# Designing a minibinder against a DUF5615 domain-containing protein

The surface this binder covers is a patch of helix and strand on a DUF5615 domain-containing protein from unclassified Acidobacteriota. It mixes hydrophobic side chains with polar groups, and the 69-residue minibinder meets it mainly with its second and fourth helices.

Target sequence: MKIKLDENLPFSLAIPLTGLGHDVHTTHEENLIGHADREIWESAQNESRFLITQDLDFSDLRQFSPGSHHGILLVRLHSPSRGNFAGRVVELFQTENVADWAGSFIVAAEREIRLLKTPLRPS

Starting binder sequence: QSEEEMINLVLEEFVKLKPGPASKKDLRKARRITLMALGEDPGEFKRQAKKPAWRKALGQHIVNVIANQ

Computed backbone of the complex, before any changes:
């Protein structure tokens, strides 16, 4: 899939994900070779990319309703390090059917994965 | 293997994987991205750059980044 990595994730995470066949963009490279977008969420949606991040504000979850975005993986670890984030993401992409995550909001911890549910929209 | 030799091995993969010829500008961008990986974690870079599959993955990533203008 097409993936966008948030600036707080290590650039080197792009390498194993590309080895698994994904098209990966990072904000680090955008800063090197051109103007980076000011907001990671808008950048990911404008590029039709699944966003991987560790810092996403959930204050209004209605903006993350299924079908309203290209998908989000939020990785939240109890003892975070660059190696731990990268290792967890690679493990998930090796063990899970990540194509099913398109348009979904996924929260991952060290040993858990949760689909973040939002209230049903008024019909 | 020196850091420079490992960088050159990545650039060789980039050139092989790139559709069409790599311009001087393309090579400068590819080198900058490779140096970013080195600067992030030099020890990990040295361990991984010995692996052909890793160099190919980084080379392909650089192709993908440059192709998107």
């Amino acid at each position: 899939m097409k993936i966008k990595l948030d600036e707080n994730l290590p650039f080197s995470l792009a390498i194993p994900l590309t080895g698994l066949g994904h098209d990966v963009h990072t904000t680090h490279e955008e800063n090197l070779i051109g103007h980076a977008d000011r907001e990671i969420w808008e950048s990911a949606q404008n590029e039709s990319r699944f966003l991987i991040t560790q810092d996403l504000d959930f204050s209004d979850l209605r903006q993350f309703s299924p079908g309203s975005h290209h998908g989000i993986l939020l990785v939240r670890l109890h003892s975070p390090s660059r190696g731990n984030f990268a290792g967890r993401v690679v493990e998930l992409f090796q063990t899970e059917n990540v194509a099913d995550w398109a348009g979904s909001f996924i929260v991952a911890a060290e040993r858990e994965i949760r689909l973040l549910k939002t209230p049903l929209r008024p019909s | 293997q020196s850091e420079e030799e490992m960088i050159n091995l990545v650039l060789e993969e980039f050139v092989k994987l790139k559709p069409g010829p790599a311009s001087k500008k393309d090579l400068r961008k590819a080198r900058r991205i490779t140096l970013m990986a080195l600067g992030e974690d030099p020890g990990e870079f040295k361990r991984q750059a010995k692996k052909p599959a890793w160099r190919k993955a980084l080379g392909q990533h650089i192709v993908n980044v440059i192709a998107n203008q």

Binder helix 2 lies over target F11, S12 and the stretch from H28 to I33, while helix 4 covers target A14, I15, T18 and the strand at V24. All structures and outcomes here are computed, and none is measured in a laboratory. Each variant is compared with the working design, the best one so far. Mutations always refer to the binder.

## 1. K29H+H61Y

Adding K29H+H61Y to the binder is predicted to make binding tighter. Like the histidine before it, binder Y61 packs against target F11, A14, T18 and V24 and hydrogen-bonds to target E29. It gives up a backbone bond to target V24 but reaches target T26, packing and hydrogen-bonding there. Binder H29 only grazes target L32 and I33, whereas lysine rested on the latter. The longer aromatic side chain plausibly helps, though the two effects cannot be separated. Both mutations are kept.

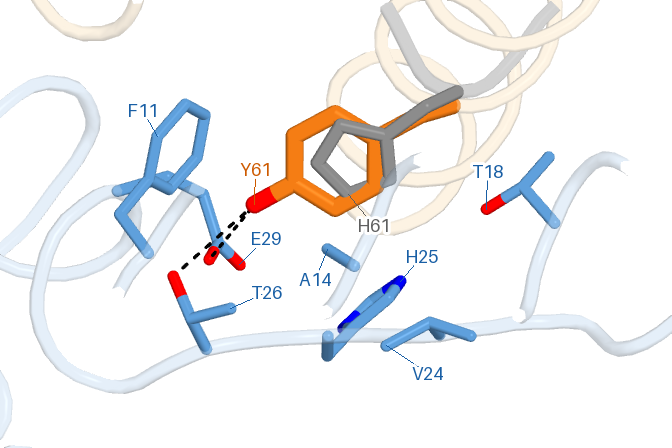
H61Y near target F11, T18, V24, T26 and E29, with the old side chain gray, the new one orange and target residues blue. Dashes in these pictures mark polar contacts in a single prediction; the text goes by what most predictions agree on, which may be fewer bonds.

## 2. W54F+A57M

Applied to the working design, W54F+A57M is predicted to disfavor binding. Both positions still touch target I15, and methionine also reaches target G19. The smaller ring may cover the isoleucine less well, or methionine may crowd the helix; the contacts do not say which. The pair is dropped.

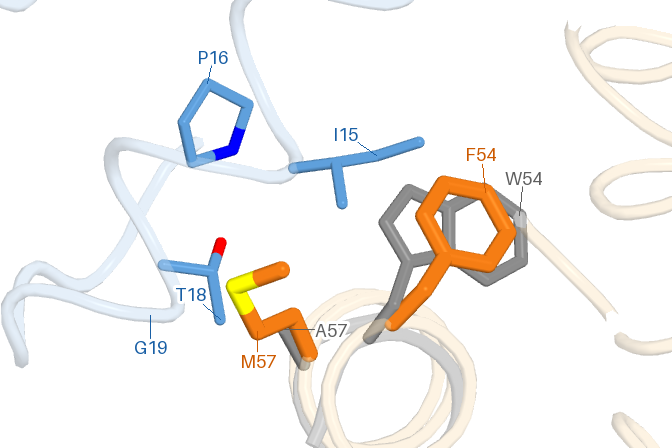
W54F and A57M beside target I15, P16, T18 and G19.

## 3. E40V+Q69S

E40V+Q69S is computed to be unfavorable for binding. Binder E40 hydrogen-bonds to the backbone of target F11 and S12 and to the serine side chain. Valine cannot replace these bonds and only brushes target F11 and H28. Binder S69 also largely withdraws from target I33. The lost bonds are a likely cause, and neither mutation stays.

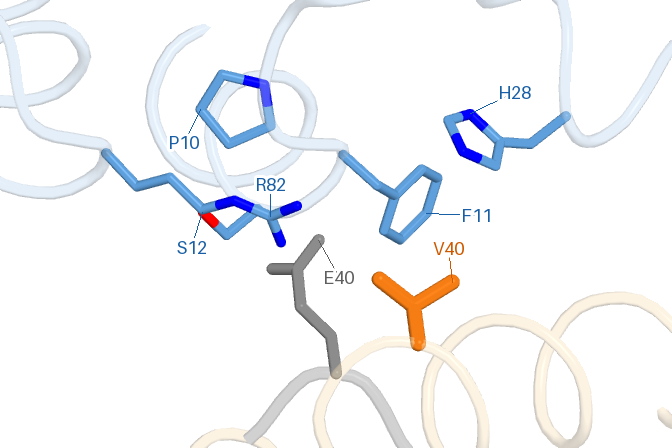
E40V with target P10, F11, S12, H28 and R82.

## 4. D26E

In silico, D26E should raise affinity for the target greatly. Neither side chain makes steady contact with it. Elsewhere, binder H29 replaces Y61 as the hydrogen-bond partner of target E29, binder I33 settles against that glutamate, and binder Q69 leaves target I33. Glutamate suits helices better than aspartate, so it may steady helix 2, an indirect effect the contacts cannot establish. D26E joins the working design.

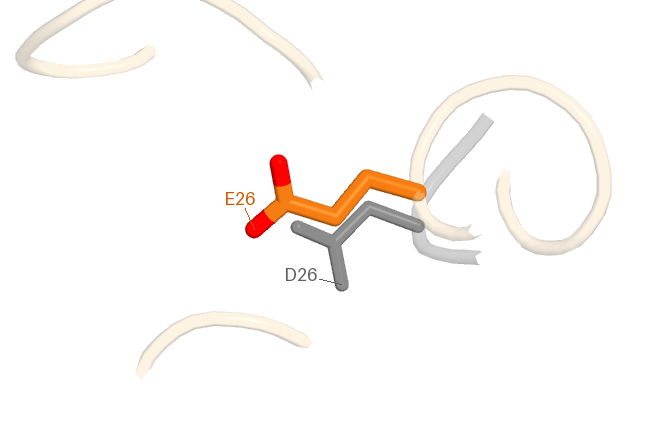
D26E, with no target residue near enough to show.

## 5. N64L

Adding N64L is predicted to make binding much weaker. Binder N64 lightly touches target T18, H22, D23 and H25, and with leucine the complex has no reliable predicted arrangement. A hydrophobic group may suit this polar rim poorly. Asparagine stays.

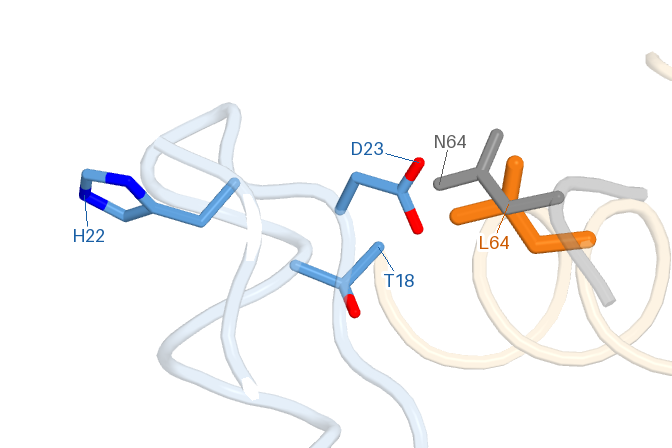
N64L near target T18, H22 and D23.

## 6. A37L+L58N

Applied to the working design, A37L+L58N is predicted to disfavor binding strongly. Binder A37 sits against target F11, and binder L58 against target I15. The variant cannot be placed with confidence. Added bulk at the first site or a polar amide at the second could spoil the hydrophobic fit, and both are discarded.

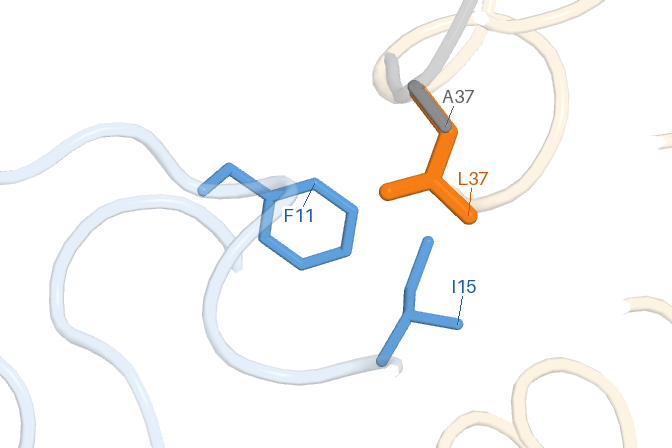
A37L near target F11 and I15, with the variant overlaid on the earlier design's pose.

## 7. L35E+A37V

L35E+A37V is computed to be very unfavorable for binding. Binder position 35 has no lasting target contact before or after. Valine at 37 touches target I15 as well as F11, but along helix 2, binder H29 loses its bond to target E29 and binder R32 loses its bond to the backbone of target L32. This suggests a displaced helix. The pair is rejected.

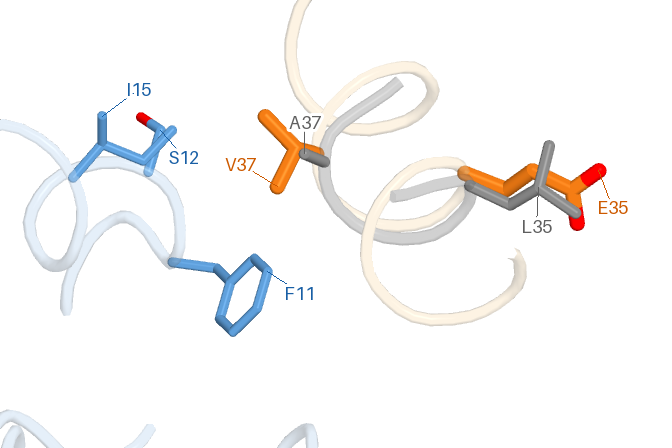
A37V and L35E with target F11, S12 and I15.

## 8. R32Q+I33V

In silico, R32Q+I33V should lower affinity for the target. Glutamine still rests on target L32 but lacks arginine's bond to its backbone. The shorter valine contacts target F11 instead of E29, and binder H29 lets go of target E29 and I33. Either shortening could loosen this edge, so neither is adopted.

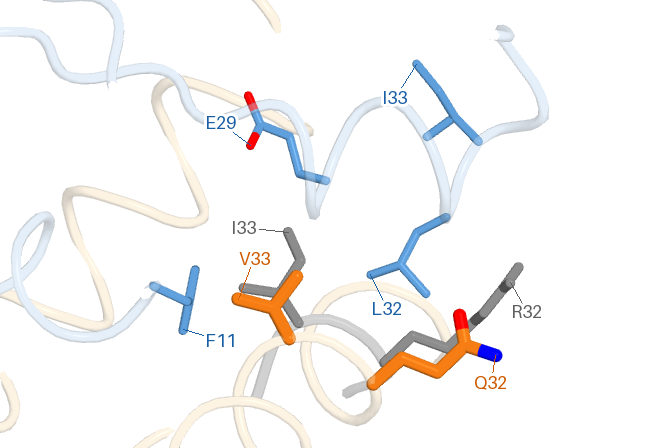
I33V and R32Q among target F11, E29, L32 and I33.

## 9. A37V

Adding A37V alone is predicted to make binding much weaker. Valine again touches target F11 and I15, while binder H29 and I33 both lose target E29. This mutation is therefore enough to account for the setback in variant 7. The space over target F11 seems too tight for a branched side chain, which also suits a helix less well. Alanine stays.

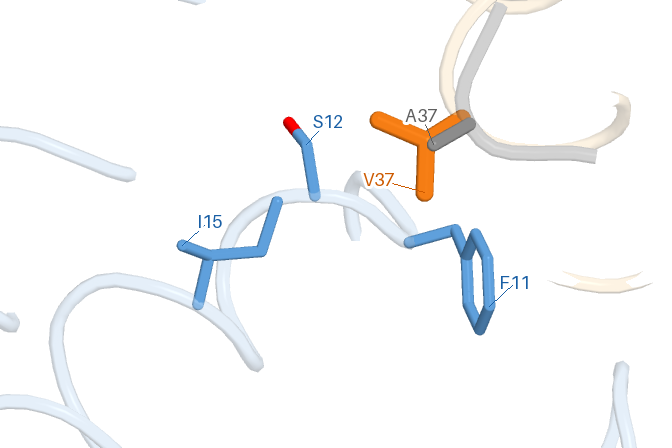
A37V next to target F11, S12 and I15.

## 10. R32Y+Q60D

Applied to the working design, R32Y+Q60D is predicted to disfavor binding sharply. No dependable pose emerges. Tyrosine replaces the arginine that bonds to the backbone of target L32, and a short acid replaces the glutamine lying on target T18. Either could be responsible, and both are dropped.

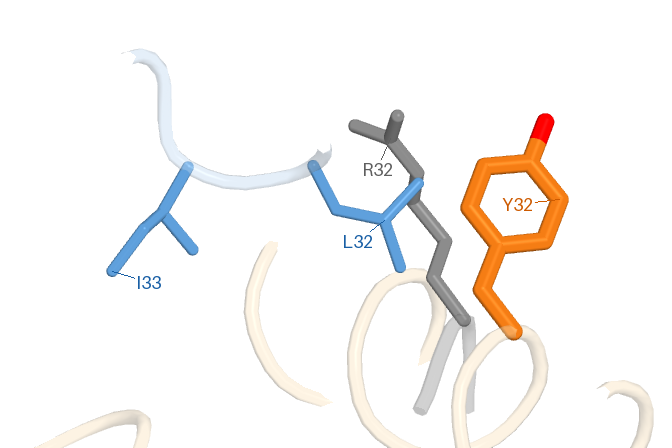
R32Y beside target L32 and I33.

## 11. R32K+I33F

R32K+I33F is computed to be highly unfavorable for binding, and its placement on the target is uncertain. Lysine keeps the charge beside target L32 but lacks arginine's broad hydrogen-bonding head. Phenylalanine may be too large where binder I33 meets target E29. The working design is unchanged.

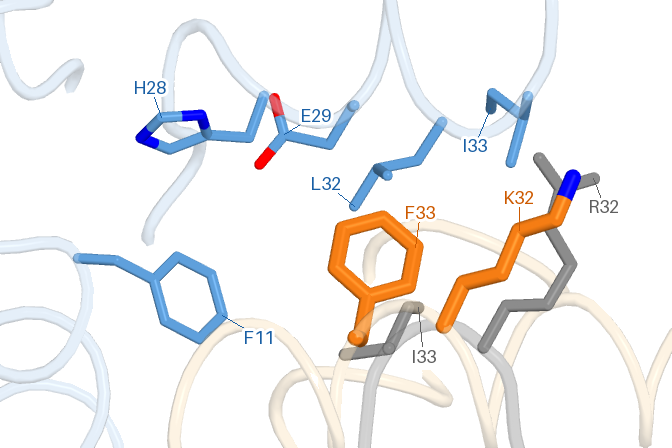
I33F and R32K with target F11, H28, E29, L32 and I33.

## 12. E40Q

In silico, E40Q should lower affinity for the target substantially. Glutamine keeps only the packing on target F11, losing the hydrogen bonds to target F11 and S12 and the salt bridge that glutamate now makes with target R82. Since the two side chains are nearly the same size, the carboxylate appears to matter: backbone NH groups at the start of a helix are good partners for a negative charge. Glutamate stays.

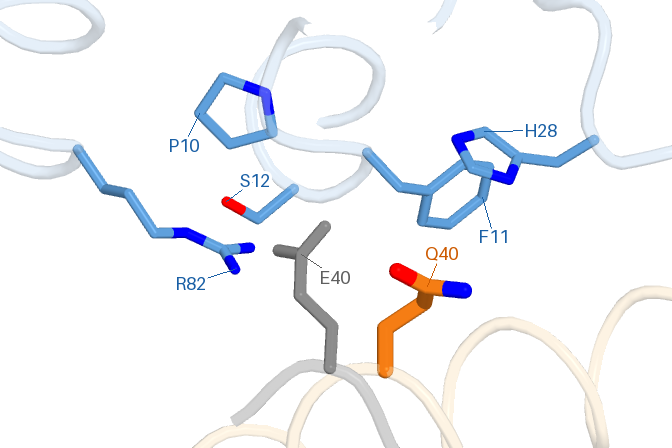
E40Q near target P10, F11, S12, H28 and R82.

## 13. R32F

Adding R32F is predicted to make binding much weaker, leaving no trustworthy model of the complex. With only one mutation, the loss belongs to binder position 32. A rigid ring probably cannot imitate arginine, which both lies along target L32 and bonds to its backbone. Arginine is retained.

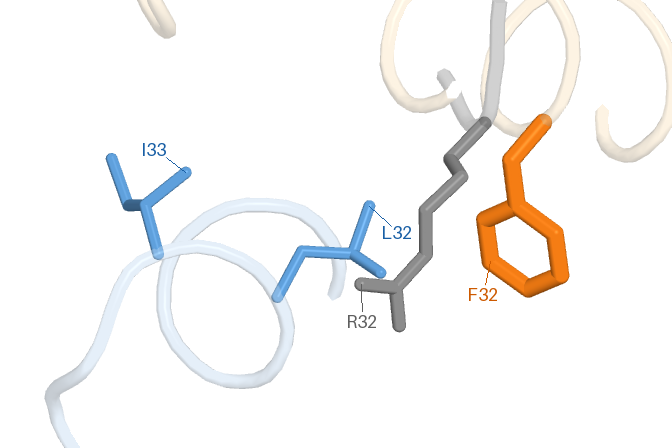
R32F with target L32 and I33.

## 14. R28A+L58F

Applied to the working design, R28A+L58F is predicted to favor binding. Leucine at binder position 58 touches only target I15, whereas phenylalanine spans I15 and F11, plausibly covering the hydrophobic patch more fully. Binder position 28 makes no steady target contact, though alanine could help by stabilizing the helix. The gain comes despite binder E40 losing its salt bridge to target R82. Both mutations are carried forward.

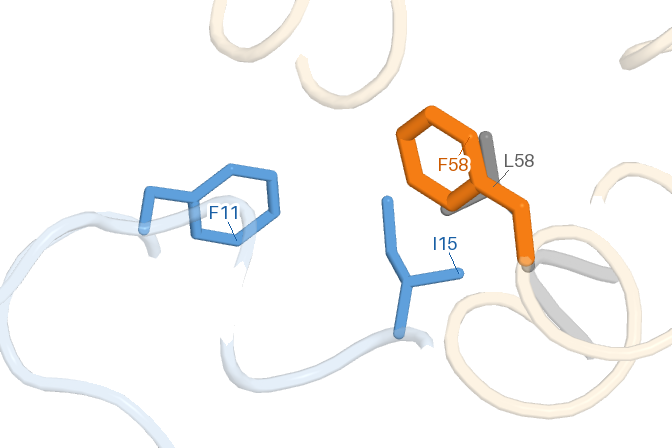
L58F beside target F11 and I15.

## 15. E5D+T34V

E5D+T34V is computed to be about neutral for binding. Binder positions 5, in helix 1, and 34, in helix 2, have no persistent target contact in either form, consistent with the lack of effect. The pair is not adopted.

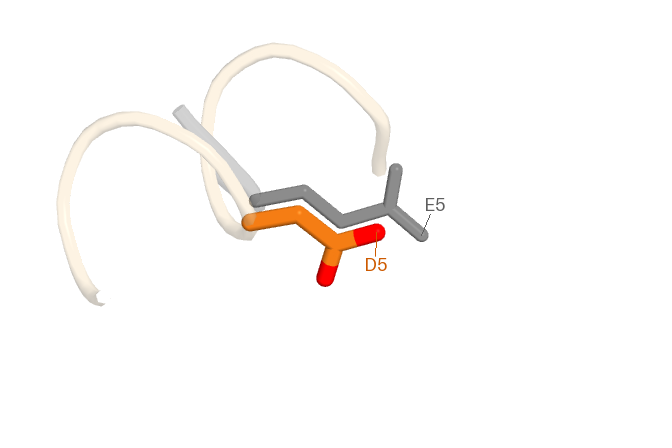
E5D, with no target residue close enough to appear.

## 16. R32K+A37Q

In silico, R32K+A37Q should lower affinity for the target greatly. Lysine loses arginine's contact with target L32. Glutamine spreads across target F11, S12 and I15, while binder H29 and I33 lose target E29 and binder Y61 trades its bond to target T26 for one to E29. The salt bridge to target R82 returns without rescuing the variant. Crowding at binder position 37 is again plausible, although lysine may contribute. Both are discarded.

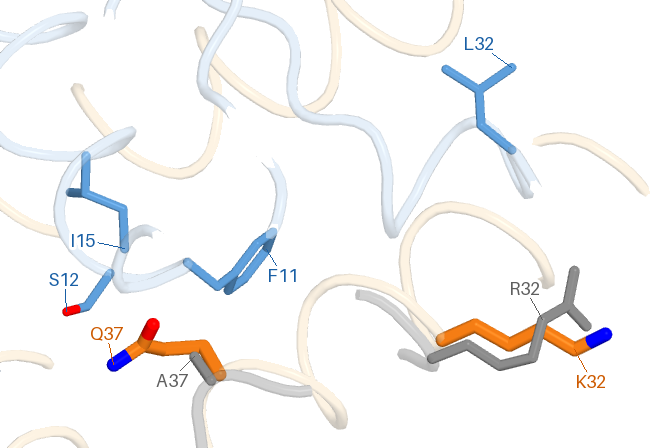
A37Q and R32K with target F11, S12, I15 and L32.

## 17. Y61N

Adding Y61N is predicted to make binding far weaker, and no clear binding mode remains. Asparagine is probably too small to fill the space among target F11, A14, T18 and V24 or to reach target T26. Tyrosine stays.

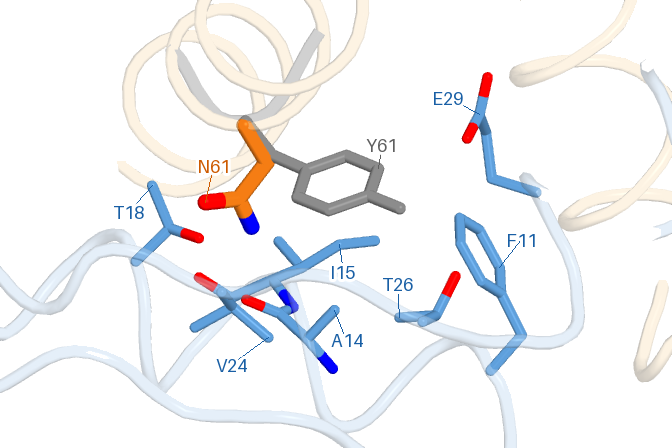
Y61N among target F11, A14, T18, V24 and T26, with the variant superimposed on the earlier design's pose.

## 18. R32M+W54K

Applied to the working design, R32M+W54K is predicted to disfavor binding strongly. Methionine keeps the contact with target L32, but lysine only skims target I15, which tryptophan covers. Binder E44 and Q48 newly reach target S12, while binder H29, I33 and M36 all lose target E29. The binder seems to shift, though neither mutation can be singled out. The pair is rejected.

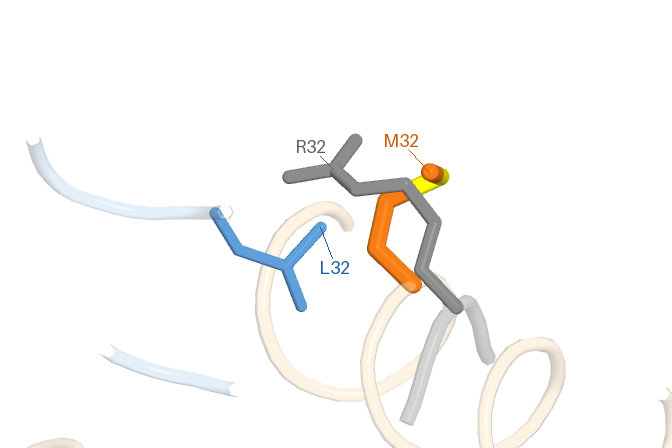
R32M beside target L32.

## What the target asks of a binder

The best design is variant 14, which carries D26E+R28A+K29H+L58F+H61Y. It has a confidently modelled interface and is predicted to bind much better than the starting binder.

Final binder sequence: QSEEEMINLVLEEFVKLKPGPASKKELAHARRITLMALGEDPGEFKRQAKKPAWRKAFGQYIVNVIANQ

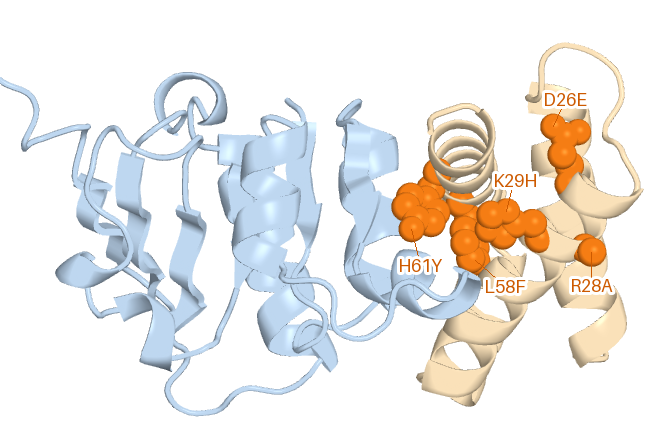
The final complex, with the target pale blue, the binder pale orange and side chains that differ from the start as orange spheres.

On binder helix 4, the predictions favor aromatic cover for the hydrophobic patch: W54 on target I15, F58 across target F11 and I15, and Y61 reaching to target T26. Single mutations support keeping the large ring at 61 and the polar N64 at the rim; the evidence for 54 and 58 comes only from pairs.

On binder helix 2, they favor a small A37 over target F11, flanked by I33 and M36, a carboxylate at 40 for the backbone of target F11 and S12, and arginine at 32 beside target L32. Glutamate at binder position 26 helps without touching the target, perhaps by positioning binder H29 against target E29.

The changes to avoid are bulk at binder position 37, a neutral residue at 40, an aromatic ring at 32, a small side chain at 61 and leucine at 64. An extra contact is a poor trade when it unsettles the rest of the predicted interface.